# Nanobody design against a bacterial DUF86 domain-containing protein

Target, a bacterial DUF86 domain-containing protein: MLPEDKDAGFLWDIREASLDIIEFTSGRTFNEFESNKMVRFAVERQILVIGEAAKGISSALKVKTPGIPWGAIIAQRNILAHEYGEILVERVWRVAKDNIPELLKQIEPFIPDMPE

Starting nanobody, numbered sequentially along the chain: QVQLVESGGGLVQAGGSLRLSCAASGFLFSVWRMEWYRQAPGKEREGVARIRPSGHGTRYADSVKGRFTISRDNAKNTVYLQMNSLKPEDTAVYYCNVKLVRRRRRSESYWGQGTQVTVSA

This is the structural model for those sequences.
């Protein structure tokens, strides 16, 4: 199986995790997010899922998608591992509200057409 | 709450034109495929046109190819249907549709209330 043969599955994983993050943070303020440990942990988990799926994306697709910061997406775990307290919560929030919606838009053209 | 609101329908003579709009809210519009359907009296609802999230990639029913154009403005959360060279058989209620497809959760499909298009001979 060629590496690019698995890209669709990884893109679907990224899409599903991104949609989860959007749902988990929709209609919430930062203060509501900060005060809800379950939601924060759920979002953090989905960020890690995205990073792991991005590691699986083929070099061929990465070359076709130069506008997607694959390296930064993969390295997001370092943010979670090295930051603490309110700083971590703020960075996770910014990833969820700013970066995830943009990522979802950027990968959408490469996800196979849905059945009619 | 997902809302789709169609407008722009009306009565027009054969050969005329109409432009339908569908204003969308309650979901991240720019990442979902949008579709137009229609239903004539006594007939089943049928697909008319669809457009991918980026606006690049359209499909049309054979009966409307060359006459109808679907487009979208992601900044305005709006999808359009330009209908030219209208025929009496285009008479129908036109519906805007989005399918929020999820693989690990329930997929949902949403419809507007529709806008009536009537084409007189």

All structures and effects on binding here are a model's predictions, not measurements.

## 1. R102→Y and R103→K

Relative to the parent (the best design so far, here the starting one), these CDR3 replacements make the nanobody a far poorer predicted binder. In the parent, R102 forms salt bridges with target E16 and D20, while R103 lies against target W12 and E16. The mutant cannot be placed reliably. Tyrosine removes a positive charge facing an acidic helix, a plausible cause, though the lysine may contribute.

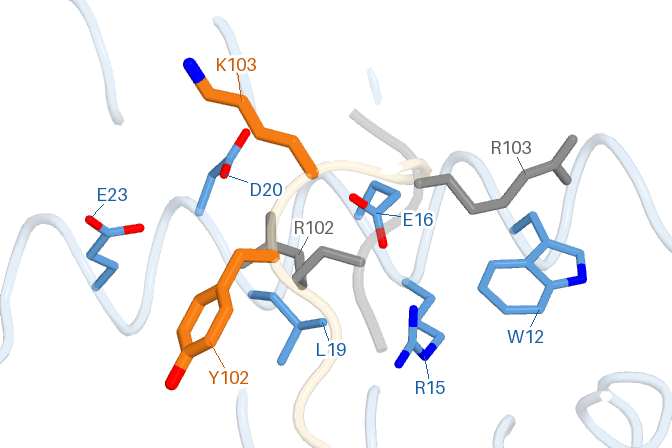
R102→Y and R103→K overlaid on the parent's pose near target W12, E16 and D20, with old side chains gray, new ones orange and target residues blue. These views use one predicted model apiece and draw its polar contacts as dashes; some don't hold up in repeat predictions, and the text doesn't count them.

## 2. V31→Y and R105→A

Engineered into the parent, this pair tightens predicted binding. In CDR1, V31 reaches only target L104, whereas tyrosine spans the hydrophobic patch of L19, I22 and L104 and gains a backbone hydrogen bond with target R15. In CDR3, alanine gives up R105's salt bridges to target D20 and E23, but binder R102 now pairs with both. Broader hydrophobic coverage may help, although neither replacement is tested alone. This mutant becomes the parent.

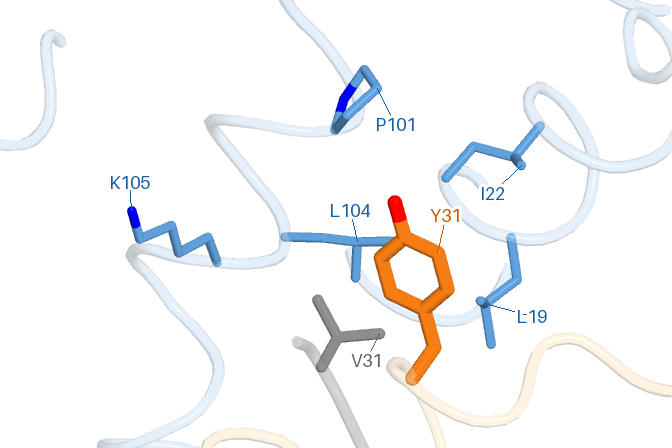
V31→Y beside target L19, I22 and L104.

## 3. Y31→R

With Y31→R, predicted binding falls sharply. The tyrosine's contacts with target L19, I22 and L104 give way to a complex with no dependable pose. A charged side chain probably suits this nonpolar patch badly, even on a target that welcomes arginine elsewhere. The parent keeps Y31.

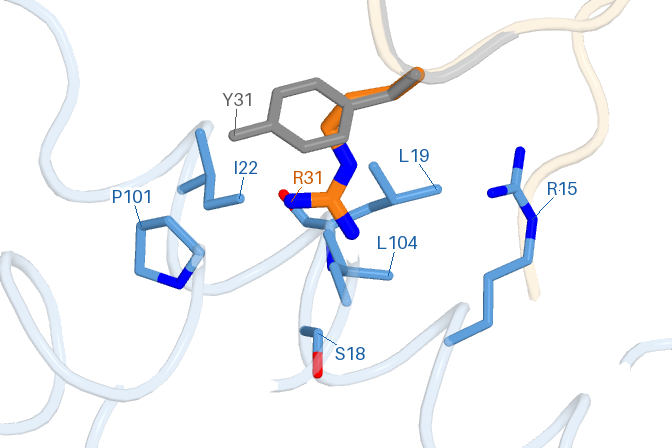
Y31→R overlaid on the parent's pose near target R15, L19, I22 and L104.

## 4. S54→D and E108→L

S54→D with E108→L likely gives a poorer binder than the parent. In CDR2, S54 only grazes target E108, and aspartate puts a negative charge beside that carboxylate. The binder's own residue 108, in CDR3, has no lasting target contact in either form. Repulsion is the likelier explanation, though binder R104 also loses a backbone hydrogen bond with target E16. Neither replacement is kept.

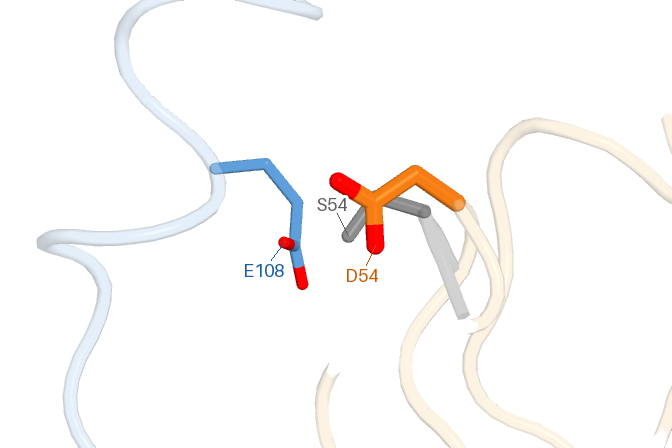
S54→D beside target E108.

## 5. R102→V and S107→N

The model suggests that these CDR3 replacements greatly loosen binding, and it finds no reliable pose. R102 lies along target E16 and pairs with D20 and E23, whereas valine has neither the reach nor the charge to do so. Binder S107 has no steady contact to lose, so suspicion falls mainly on position 102. The parent stands.

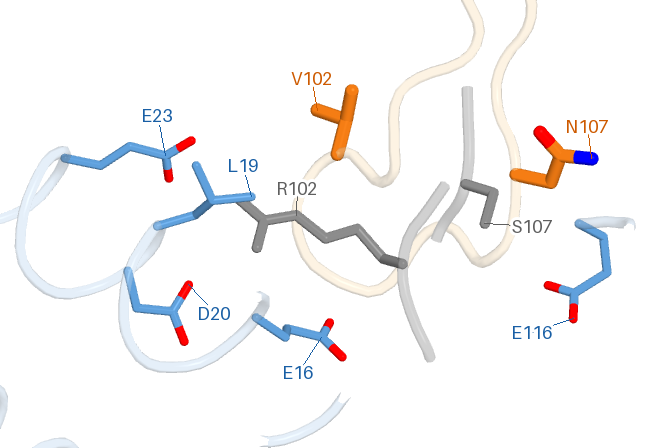
R102→V and S107→N overlaid on the parent's pose, with target E16, D20, E23 and E116.

## 6. V101→A and R103→E

These CDR3 replacements make the nanobody a much poorer predicted binder, with an uncertain pose. Both original residues touch target W12, and R103 adds a salt bridge to D13 and hydrogen bonds with G9 and E16. Glutamate would bring negative charge to an acidic surface, while alanine offers the tryptophan less to rest against. Either could matter, and both are dropped.

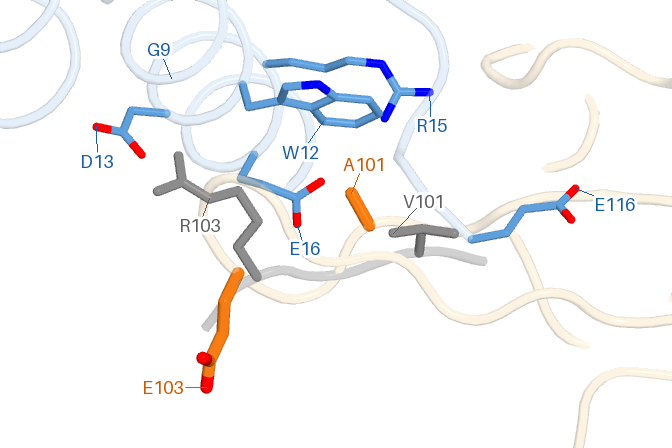
R103→E and V101→A near target W12, D13 and E16.

## 7. R50→K and R52→I

Introduced together in CDR2, these replacements loosen predicted binding. R52 forms salt bridges with target E108 and D113 and hydrogen bonds to the backbone of E108 and I111; isoleucine keeps none of them. Lysine at 50 switches from target D113 to E116. Binder R33 also loses D113, and P53 loses target E108. The polar network at the end of the target's last helix appears to unravel, and the parent is retained.

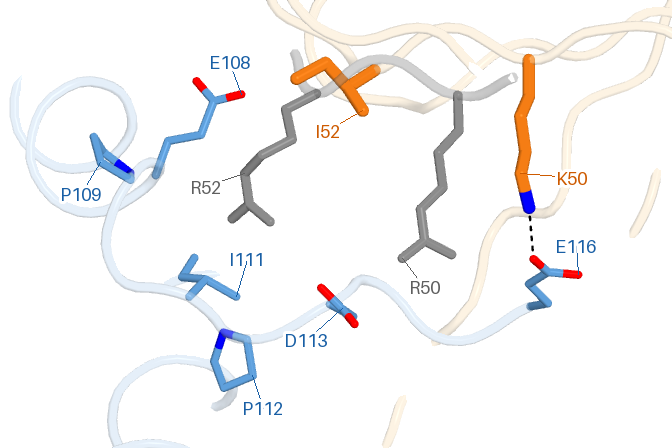
R52→I and R50→K near target E108, I111, D113 and E116.

## 8. Y31→Q and R102→F

Predicted binding drops steeply with this pair, and the model cannot settle on a complex. Glutamine puts a polar amide where tyrosine covers target L19, I22 and L104. Phenylalanine is bulky but cannot replace R102's salt bridges to target D20 and E23. Their separate effects are unknown, and neither is carried forward.

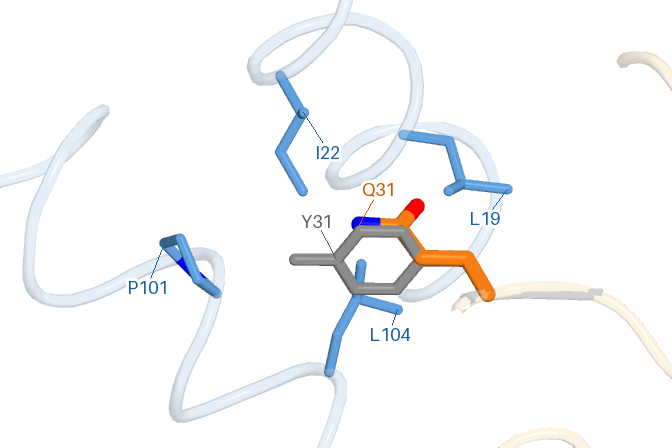
Y31→Q overlaid on the parent's pose near target L19, I22 and L104.

## 9. Y31→L and P53→V

Y31→L with P53→V likely gives a far poorer binder, again without a trustworthy pose. Leucine is chemically reasonable for the target's L19, I22 and L104 patch, though shaped differently from tyrosine. P53 rests against target E108, and its ring may also hold CDR2 in shape. The result therefore does not rule out leucine at 31. The parent is unchanged.

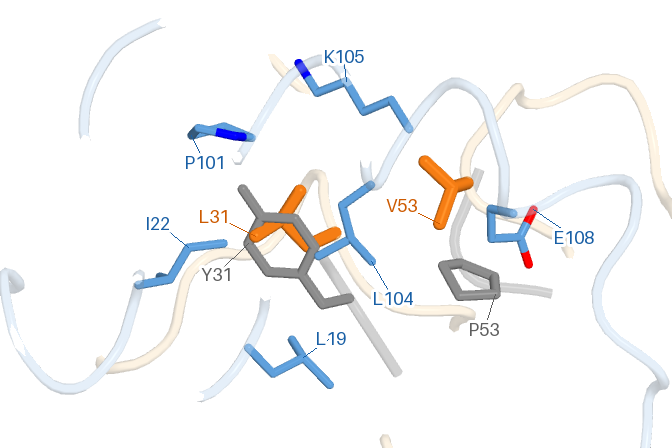
Y31→L and P53→V near target L19, I22, L104 and E108.

## 10. V101→A and R102→I

The model suggests that this CDR3 pair severely loosens binding and leaves the pose undefined. Alanine trims the side chain touching target W12, and isoleucine cannot pair with target D20 and E23. Tyrosine, valine, phenylalanine and isoleucine at 102 have now all accompanied large losses, which points to a need for charge, although each comes with a second replacement. The parent stays.

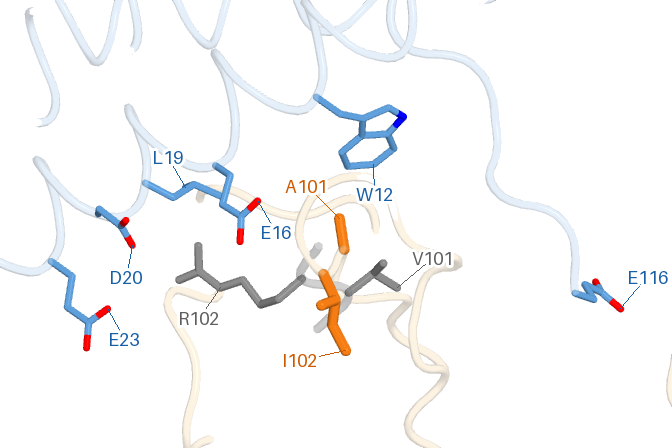
V101→A and R102→I near target W12, E16, D20 and E23.

## 11. V101→I

Relative to the parent, V101→I makes a roughly equivalent predicted binder. Valine touches target W12, while the slightly larger isoleucine touches M114 instead. Trading one hydrophobic neighbor for another appears to bring no net gain, and V101 is kept.

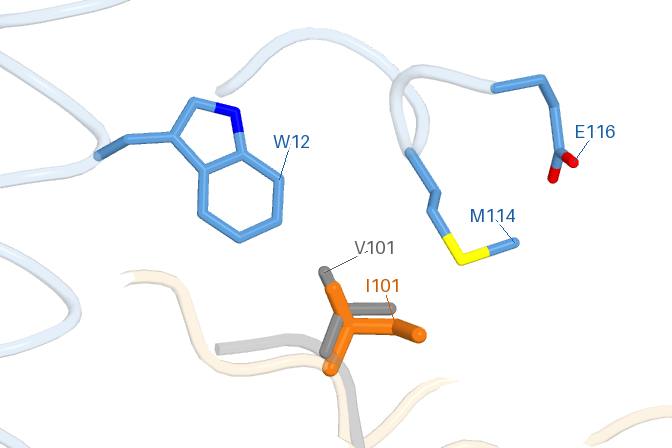
V101→I with target W12, M114 and E116.

## 12. S54→Y

Placed in the parent's CDR2, S54→Y tightens predicted binding. Serine hardly reaches target E108, but tyrosine lies against both K105 and E108, whose long side chains offer nonpolar stems to a ring. Nearby binder H56 gains contacts with target K105 and P109 and a hydrogen bond to E108. These gains seem to outweigh the contacts that binder L28 and W32 lose with target I22 and R15. This mutant becomes the parent.

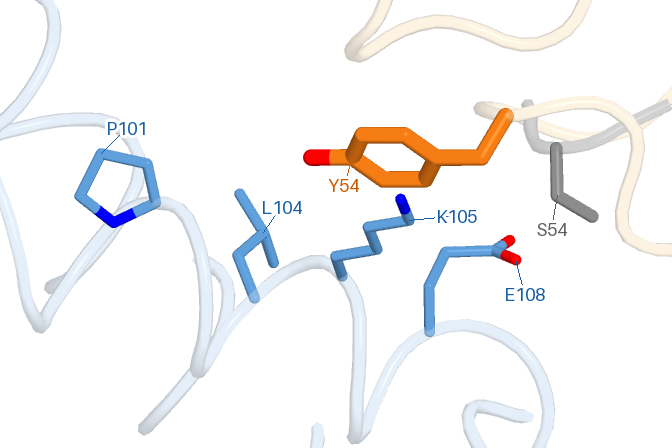
S54→Y beside target L104, K105 and E108.

## 13. Y31→V and Y54→N

With these two replacements, predicted binding goes far down. Valine at 31 keeps target L104 but loses L19 and I22. Asparagine at 54 leaves target K105 and E108 and only brushes P109, while binder H56 loses its recently gained contacts. Both hydrophobic contact areas shrink at once, so the loss cannot be assigned to either here. The parent keeps both tyrosines.

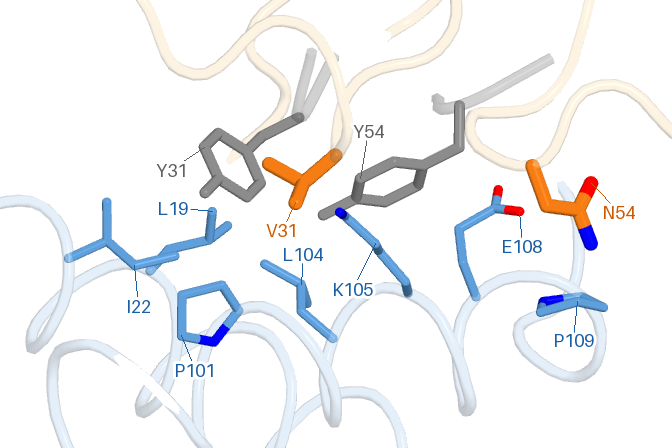
Y31→V and Y54→N near target L19, I22, L104, K105 and E108.

## 14. Y31→F and R102→V

Y31→F with R102→V likely gives a much poorer binder, and no credible pose emerges. Phenylalanine retains the ring that covers target L19, I22 and L104. Valine, however, removes an arginine that now pairs with target E16, D20 and E23. That is the more probable cause, leaving the value of phenylalanine unresolved. Neither is adopted.

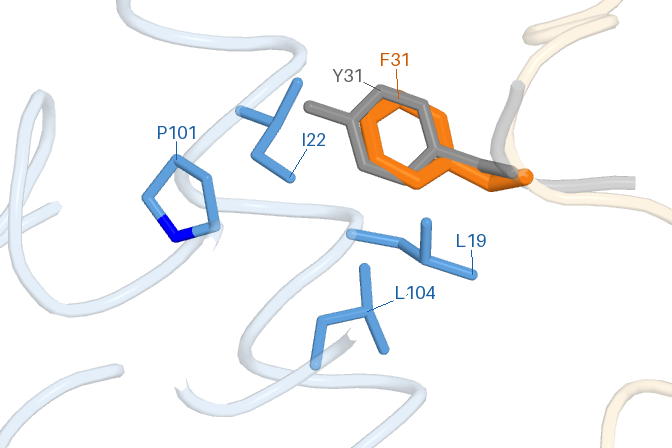
Y31→F beside target L19, I22 and L104.

## 15. R52→L and R103→K

The model suggests that this pair loosens binding greatly. Leucine at 52 loses all of the arginine's contacts with target E108, I111 and D113, and binder Y54 and H56 also lose hold of target E108. Lysine at 103 keeps target W12, E16 and M114 but loses G9 and D13. The heavier disruption in CDR2 implicates R52, as in mutant 7, without clearing the lysine. The parent remains.

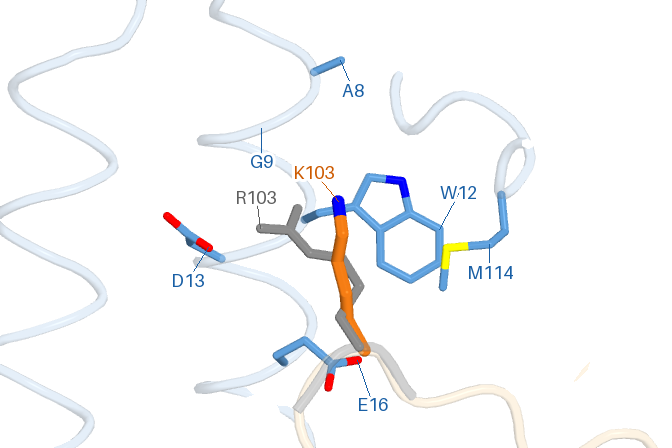
R103→K near target G9, W12, D13, E16 and M114.

## 16. L28→D and Y31→V

These CDR1 replacements make the nanobody a better predicted binder than the parent. L28 only skims target I22, E23 and S26, and aspartate stays at the margin near I22. Valine at 31 gives up target I22 but holds L19 and L104. Binder Y54 gains target L104, while R103 loses its salt bridge to target D13.

The contacts do not clearly explain the gain. Valine is evidently acceptable in this setting, which suggests that Y54→N was the larger problem in mutant 13. This mutant becomes the parent.

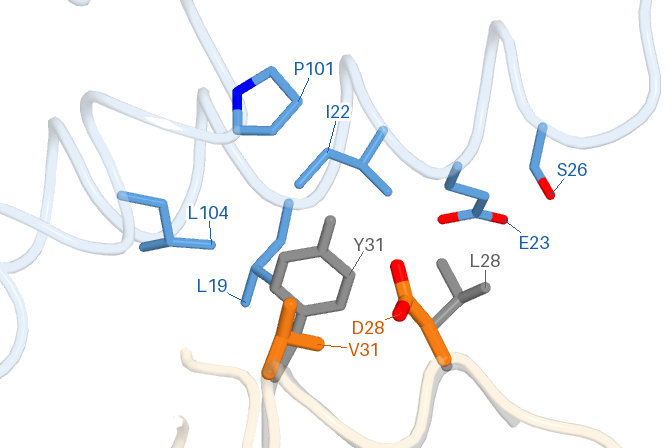
Y31→V and L28→D near target L19, I22, E23 and L104.

## 17. V31→Y and K99→G

Engineered into the parent, this pair roughly preserves predicted binding. Tyrosine at 31 regains target I22, but binder Y54 loses target L104, possibly an even trade. Position 99 in CDR3 makes no persistent target contact as lysine or glycine. Position 31 seems to accept either valine or tyrosine, and the parent is kept.

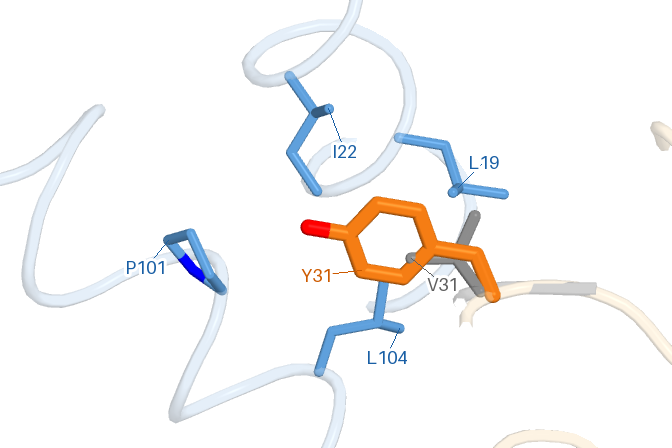
V31→Y with target L19, I22 and L104.

## 18. K99→G and E108→R

With these CDR3 replacements, predicted binding stays about where it is. Neither binder position holds a steady target contact before or after. Even on an acidic target, positive charge appears to add little when it finds no partner. Neither replacement is carried forward.

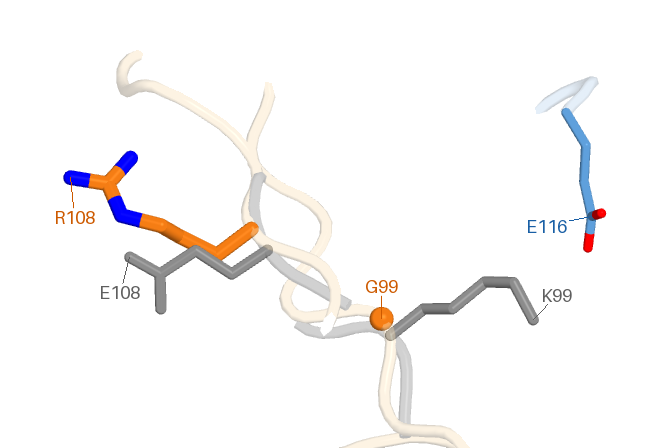
Binder K99→G and E108→R with target E116.

## 19. Y54→S

Y54→S likely gives a far poorer binder than the parent. Tyrosine lies across target L104, K105 and E108, and with serine the model no longer places the nanobody reliably. Earlier parents do dock with S54, so the design seems to have come to depend on the ring, perhaps because Y31 has given way to the smaller valine. Y54 stays.

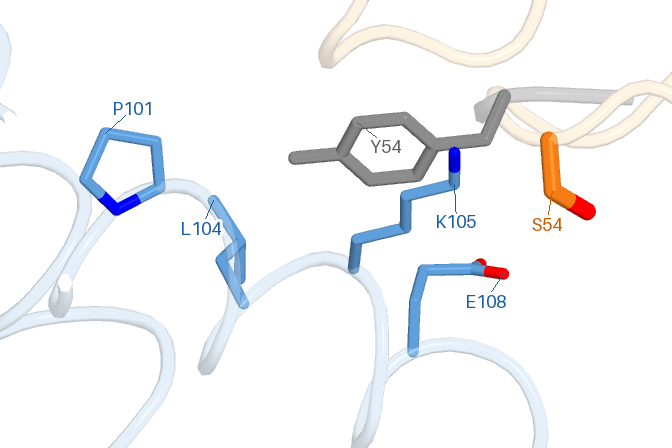
Y54→S overlaid on the parent's pose near target L104, K105 and E108.

## The best design and what the target favors

Mutant 16 is the best design overall, carrying L28→D, S54→Y and R105→A, with position 31 back at its original valine. Its predicted binding is far better than that of the starting nanobody, though the modeled interface is only moderately confident.

Final sequence: QVQLVESGGGLVQAGGSLRLSCAASGFDFSVWRMEWYRQAPGKEREGVARIRPYGHGTRYADSVKGRFTISRDNAKNTVYLQMNSLKPEDTAVYYCNVKLVRRRARSESYWGQGTQVTVSA

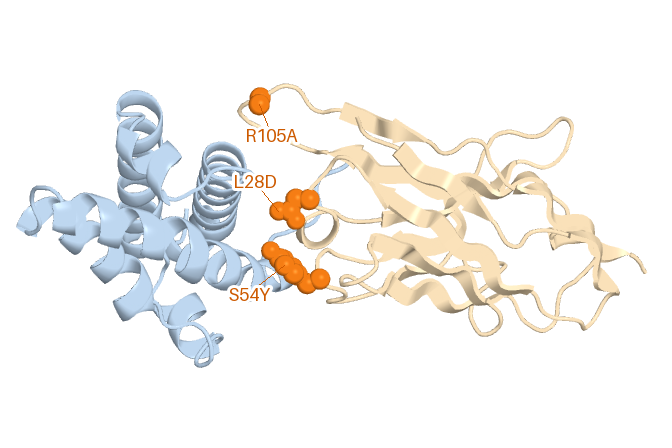
The final complex, with the target pale blue, the binder pale orange and side chains that differ from the start as orange spheres.

The predictions favor arginines aimed at two acidic regions of the target. In CDR3, R102 pairs with target E16, D20 and E23, R103 lies across W12, E16 and M114, and R104 reaches D20 and Q46. In CDR2, R52 engages target E108, D113 and the nearby backbone, with R50 and R59 also pairing with D113. Every mutant that replaces R52, R102 or R103 fares worse, although none isolates those replacements.

Between these regions, the predictions favor hydrophobic contact. The best-supported choice is tyrosine at binder 54, against target L104, K105 and E108 and flanked by binder P53 and H56. Binder 31 suits valine or tyrosine against target L19 and L104, with binder W32 also covering L19. Binder 101 accepts valine or isoleucine.

The predictions disfavor arginine at binder 31, small polar or acidic residues at 54, uncharged residues at 52 or 102, and probably negative charge at 103. Binder positions 99 and 108, which make no steady contact, show no gain from the replacements tried.